# Nanobody substitutions against a bacterial DUF952 protein

The target is a bacterial DUF952 domain-containing protein.

Target sequence: MSAVAYKLVDRSEWTAALAAGAYAGSAVDLADGYIHMSTASQLAETARRHYAGKSDLVLVEVALAPLGDALKWEASRGGDLFPHLFAPLPATAGSPQRGLSVDAEGVMRFDDGAVGWP

Starting nanobody, numbered sequentially: QLQLVESGGGLVQPGGSLRLSCAASGFTFSLAWDAWVRQPHGKGLEYIATIFISNGRTYYSDSVKGRFTISRDNAKNTLYLQMNSLKPEDTAMYYCARLEYDGDTLKTYKGQGTQVTVSS

Folding the sequences together gives this model.
């Protein structure tokens, strides 16, 4: 079982979340009623499918144990289990964050010069 | 602009009950979380109960699960926290909070707070 999951977040939204103590989710998350996250092995496809062409992002590492029973693993694309959070994400539950963009081809490009995931 | 006003705090003996209210004025988006957040003196914020407004789904922290109940009266735009079996460790400032999009921007609103003190 993964100890962490990952969330791609608009930089300005994450900055506001840290100031407020919690992240409410993206517009898509709110429409679905839970916060979508990815494991390390799922992240590259998530970026490609849903974040292509988006800049000024932050990749947030999320420790899963503190989320308790608000965290549920649910089947999605291809039958794989994805971590879904049925509560706002406490900002202090976040782990290291990295700035990035996702180019038009869906490749993650980190501010420190790293290309691709992992 | 959304404004949140908490009430119902006070001094209560261990084992007692209190009911907190949070009156919201202003527009309410249905795709939003309402929450109760507490802050014990000298400590950080703890989100203890949440409700997703559009579907009524609730979440409780382990510290309060089974003792506290969050609910919402949509017609009155009012959030409630029923607190039973209160313990000294429940002593804190209690805030209601709303986490939402207002169209393009994530917004978090928090009221002024109401003090709950559990002591003999």

All structures and effects on binding described here are computed predictions, not measurements.

## R57→G

Q: Does the R57→G candidate hold on to the target more tightly than the starting binder?

A: Seemingly yes, by prediction. In the binder's second binding loop, CDR2, R57 rests against target F86, whereas glycine makes no lasting contact. Binder L106 also picks up target G25. Shedding a long, charged side chain may let the binder settle more comfortably. This candidate becomes the baseline.

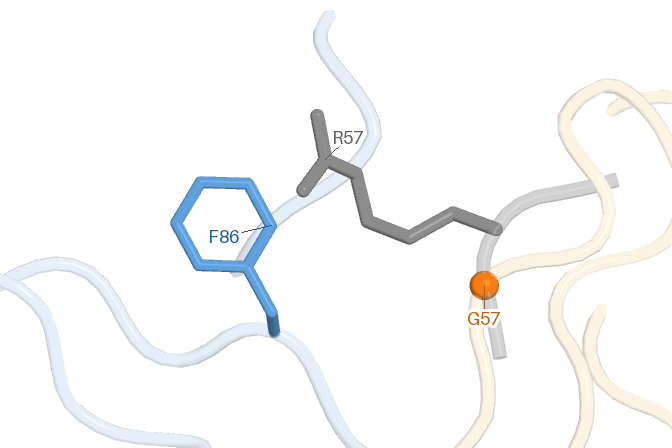
R57→G near target F86, with the old side chain in gray, the new residue in orange and the target in blue. Here and below, any dashes link polar atoms that lie close in one sampled model; some don't hold up in repeat predictions, and the text doesn't count them.

## T108→V

Q: Is the T108→V candidate a poorer binder than the baseline?

A: Yes, it is predicted to be far poorer. T108, late in the binder's CDR3, lies against the target's helical A20, but with valine no reliable binding arrangement emerges. The two side chains are similar in size, which suggests that threonine's hydroxyl matters. T108 stays.

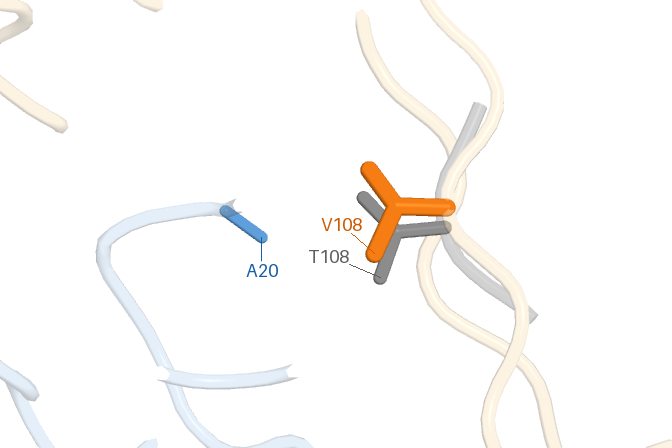
T108→V beside target A20.

## T50→F

Q: Which direction does binding move with T50→F?

A: Sharply downward, in the prediction. Binder T50, at the start of CDR2, touches P88 in a target loop. With phenylalanine the binder's placement becomes uncertain, perhaps because the ring needs more room than this spot offers. The baseline keeps T50.

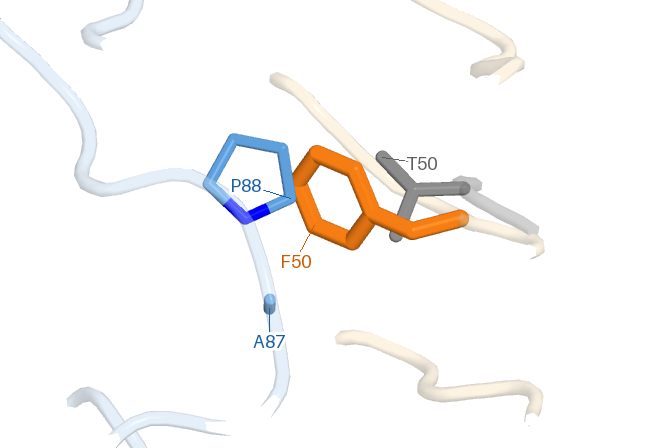
T50→F with target A87 and P88.

## F52→I

Q: Is there any binding benefit from F52→I?

A: None; it is a large predicted liability. F52 in the binder's CDR2 spans target L30 and G33, while isoleucine reaches only G33. Binder L106 also loses target G25. The broad ring probably covers the hydrophobic L30 in a way a shorter, branched chain cannot, and F52 is retained.

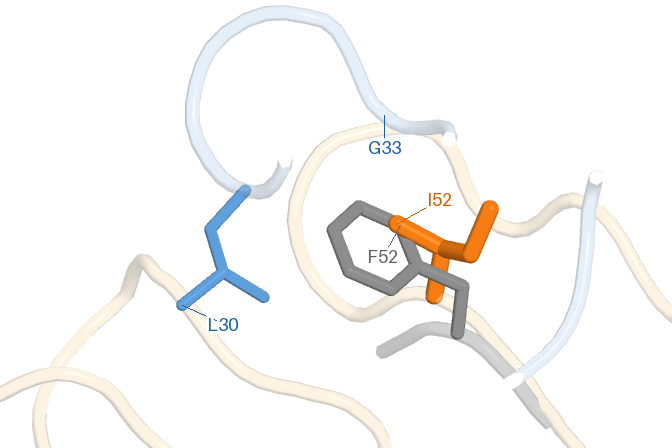
F52→I with target L30 and G33.

## W33→F

Q: Does the W33→F candidate grip the target more tightly?

A: Seemingly not; its predicted grip loosens greatly. W33 in the binder's CDR1 hydrogen-bonds to the backbone of target A24 and nestles among A24, L30, F86, A87 and P88. Phenylalanine yields no dependable docking, plausibly because it is smaller and lacks tryptophan's hydrogen-bond donor. W33 stays.

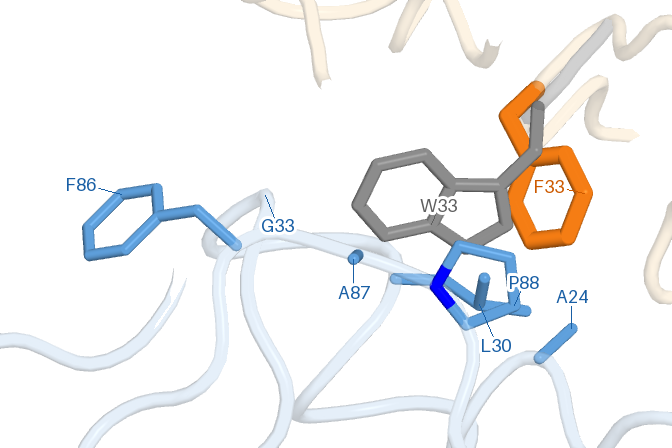
W33→F among target A24, L30, G33, F86, A87 and P88.

## L31→Q

Q: Is the L31→Q candidate a poorer binder than the baseline?

A: No, it is predicted to be a better one. L31 in the binder's CDR1 only grazes the target's helical L30 and A31. Glutamine hydrogen-bonds to the backbone of both, so its amide seems to use polar groups that leucine cannot. Q31 joins G57 in the baseline.

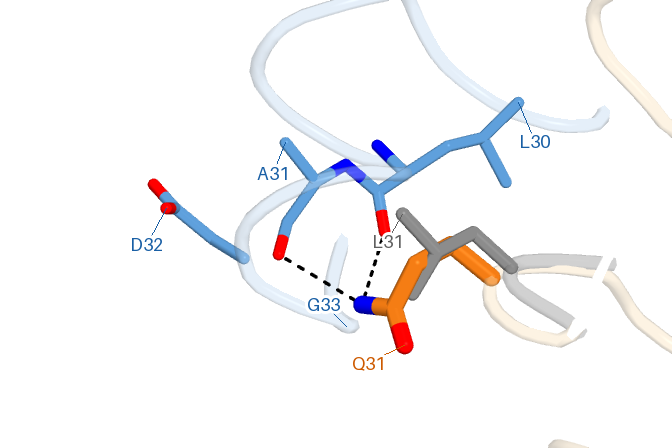
L31→Q beside target L30, A31, D32 and G33.

## W33→F alongside Q31

Q: Which way does binding move with W33→F now that the binder carries Q31?

A: Predicted binding falls steeply. Tryptophan still bonds to the target's A24 backbone and bridges L30 and the F86–P88 loop, and phenylalanine again leaves the complex ill defined. Q31 apparently cannot compensate, so the baseline stands.

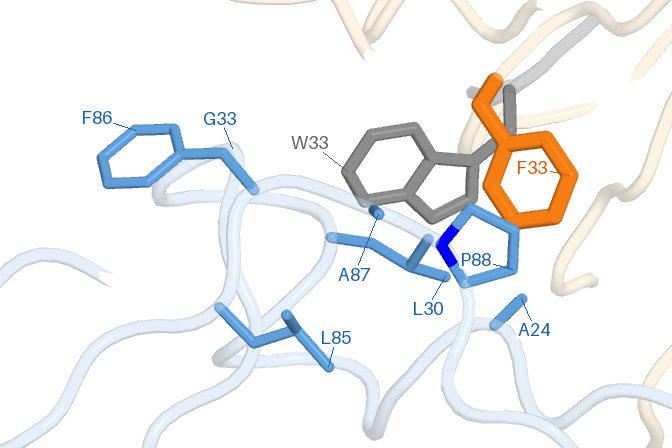
W33→F in the Q31 binder, with target A24, L30, G33 and L85 through P88.

## W33→Q

Q: Does W33→Q bring any binding benefit?

A: None; the computed penalty is large. Glutamine could in principle replace tryptophan's hydrogen bond to target A24, yet this candidate finds no convincing position on the target. Together with the phenylalanine results, this suggests that the site needs the whole indole, with both its broad surface and its donor. W33 remains.

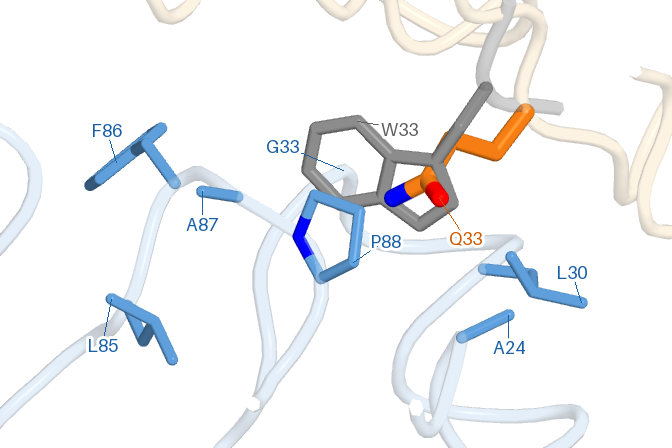
W33→Q among target A24, L30, G33 and L85 through P88.

## T108→I

Q: Does the T108→I candidate hold the target more firmly?

A: Seemingly not; its modelled grip loosens. Isoleucine keeps threonine's contact with target A20. Binder Y101 gains a hydrogen bond to target E13 and a contact with S26, while binder L106 trades target G25 for A24. These changes do not explain the decline, though isoleucine, like valine, lacks the hydroxyl. T108 is kept.

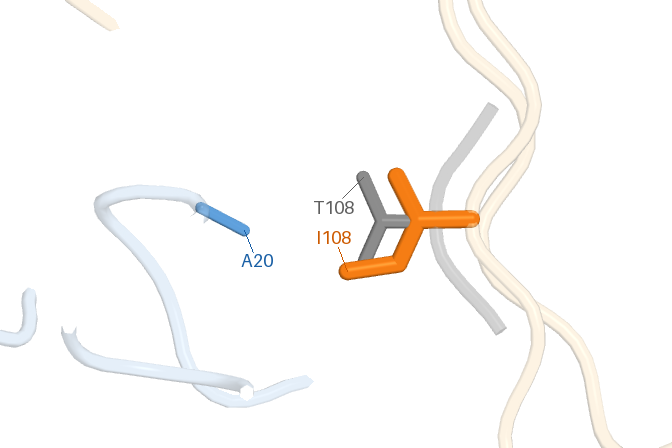
T108→I beside target A20.

## Q31→Y

Q: Is the Q31→Y candidate a weaker binder than the baseline?

A: Yes, it is expected to be much weaker. Tyrosine leans on target L30 and A31 but gives up glutamine's hydrogen bonds to their backbone. A slim, flexible amide may fit this helix end better than either a rigid ring or leucine. Q31 stays.

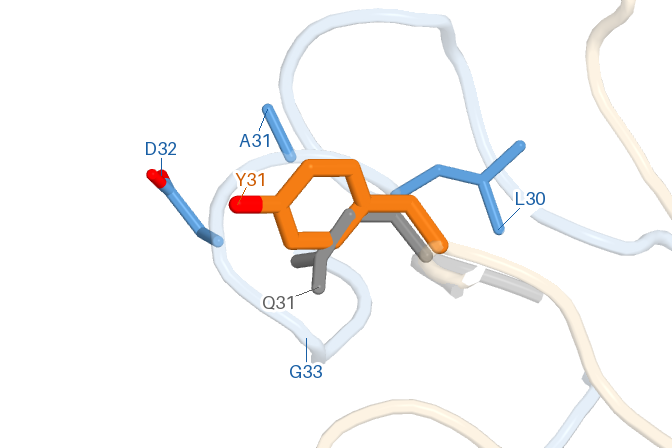
Q31→Y beside target L30, A31, D32 and G33.

## L99→W

Q: In which direction does L99→W move binding?

A: Far downward, by prediction. L99 in the binder's CDR3 fits against target A22, A24 and P88, where two loops offer small nonpolar side chains. Tryptophan gives no trustworthy bound structure, probably because it overfills that space. The baseline keeps L99.

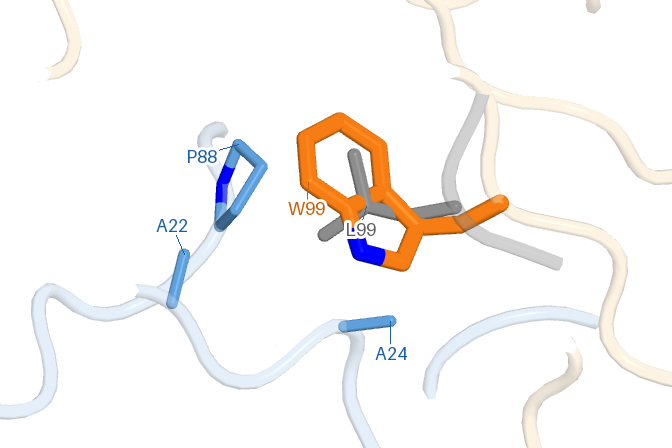
L99→W laid onto the baseline's pose, with target A22, A24 and P88.

## T50→I

Q: Is any binding gained with T50→I?

A: None; it is a severe predicted liability. Threonine sits against target P88, whereas the isoleucine candidate cannot be placed with confidence. Both isoleucine and phenylalanine add bulk and remove a hydroxyl, so crowding, lost polarity or both could be responsible. T50 remains.

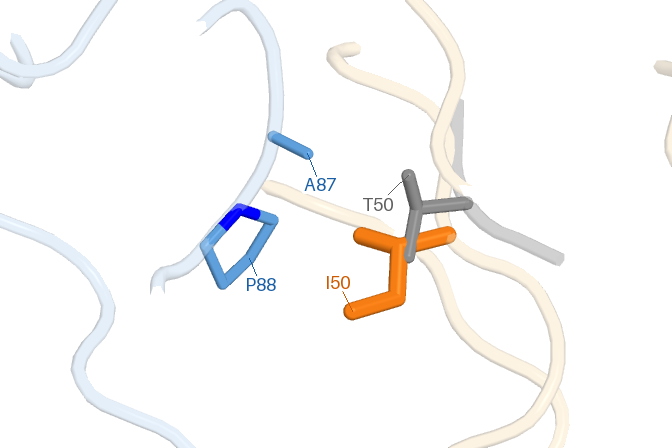
T50→I with target A87 and P88.

## Y101→T

Q: Does the Y101→T candidate cling to the target more tightly?

A: Seemingly not; its computed hold is far looser. Y101 in the binder's CDR3 lies along the target's helical A27 and L30, but threonine touches only L30. Binder W33 also loses target L30, and binder L106 loses target G25. The ring may both cover the helix and steady neighbouring contacts, and it is retained.

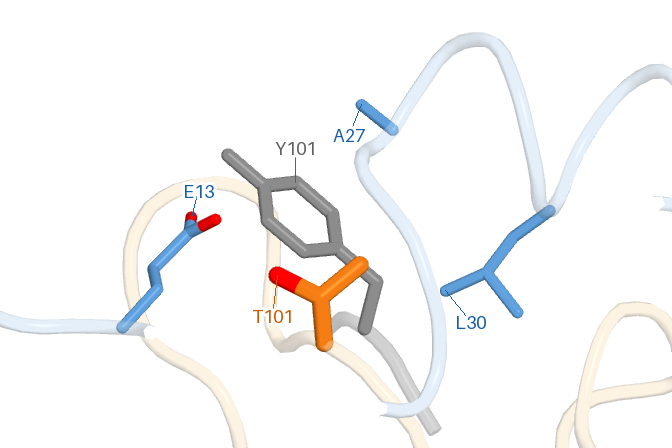
Y101→T with target E13, A27 and L30.

## E100→Q

Q: Is the E100→Q candidate a poorer binder than the baseline?

A: No, its predicted binding is better. E100 in the binder's CDR3 merely brushes target L30, and glutamine has no persistent contact. Elsewhere, binder Y101 gains a hydrogen bond to target E13, binder L106 loses target G25, and binder Q31 now rests against target L30 and A31 without its hydrogen bonds.

These mixed shifts offer no clear explanation, though removing a negative charge may help against a target surface bearing acidic residues. Q100 enters the baseline.

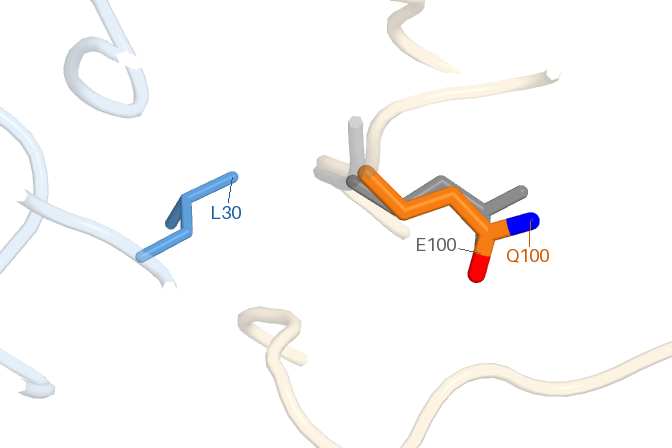
E100→Q near target L30.

## L106→T

Q: Where does binding move with L106→T?

A: Nowhere much; the prediction stays about flat. L106 in the binder's CDR3 contacts target E13, Y23 and A24. Threonine instead hydrogen-bonds to target E13 and the G25 backbone, and touches S26 and L30.

Other contacts rearrange too: target E13 gains a hydrogen bond from binder T105 and loses the one from binder Y101. The new polar contacts may simply offset what is given up. The baseline keeps L106.

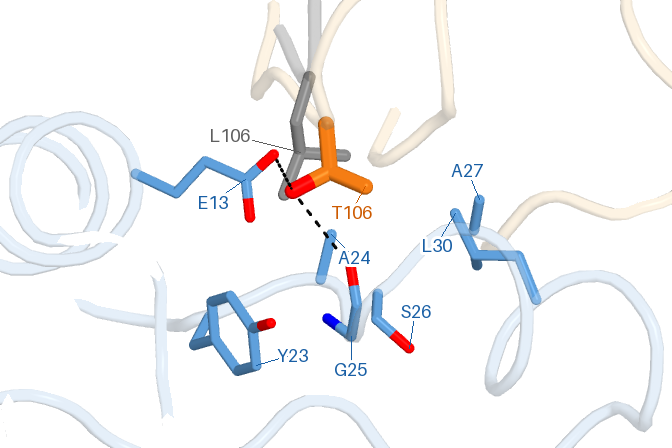
L106→T among target E13, Y23 through A27, and L30.

## N55→W

Q: Is there any binding benefit from N55→W?

A: None; it carries a heavy predicted cost. N55 in the binder's CDR2 just skims target G33, and with tryptophan the binding geometry is unresolved. The large ring may collide with this target loop or distort the binder's own turn. N55 stays.

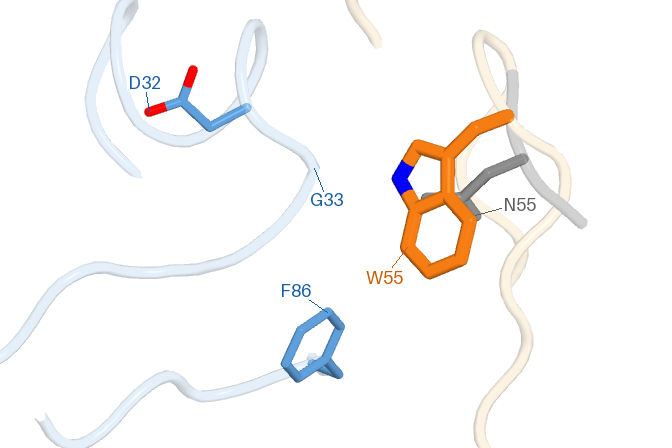
N55→W near target D32, G33 and F86.

## The design with L31→Q, R57→G and E100→Q

The best candidate overall carries these three substitutions. It is predicted to bind far better than the starting nanobody, and its interface is modelled with confidence.

Final sequence: QLQLVESGGGLVQPGGSLRLSCAASGFTFSQAWDAWVRQPHGKGLEYIATIFISNGGTYYSDSVKGRFTISRDNAKNTLYLQMNSLKPEDTAMYYCARLQYDGDTLKTYKGQGTQVTVSS

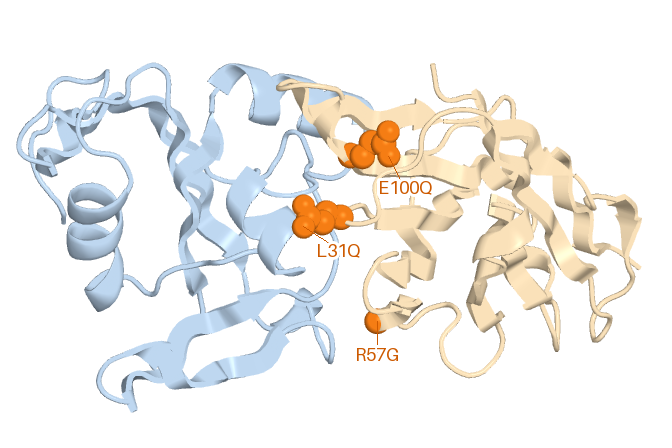
The whole final complex, with the target in pale blue, the binder in pale orange and the side chains that differ from the start as orange spheres.

## What this target wants from a binder

The predictions favor an aromatic core. Binder W33 bonds to the target's A24 backbone and reaches both L30 and the F86–P88 loop. Binder F52 and Y101 also gather around target L30, with Y101 hydrogen-bonding to target E13 and the A27 backbone. Every smaller replacement tried at these three positions fares far worse.

Around that core, they favor modest side chains on the binder: T50 against target P88, L99 against target A24 and P88, and T108 against target A20. Binder position 106 accepts either leucine's packing or threonine's hydrogen bonds. Binder Y47 meets target A20–A22, binder Y59 meets target A70 and A87, and binder K65 forms a salt bridge with target D69, although no candidate tests these three.

At the binder's rim, the predictions favor uncharged residues: glutamine at 31 and 100, and glycine at 57. They argue against large rings at 31, 50, 55 and 99, and against exchanging the threonines at 50 and 108 for nonpolar side chains.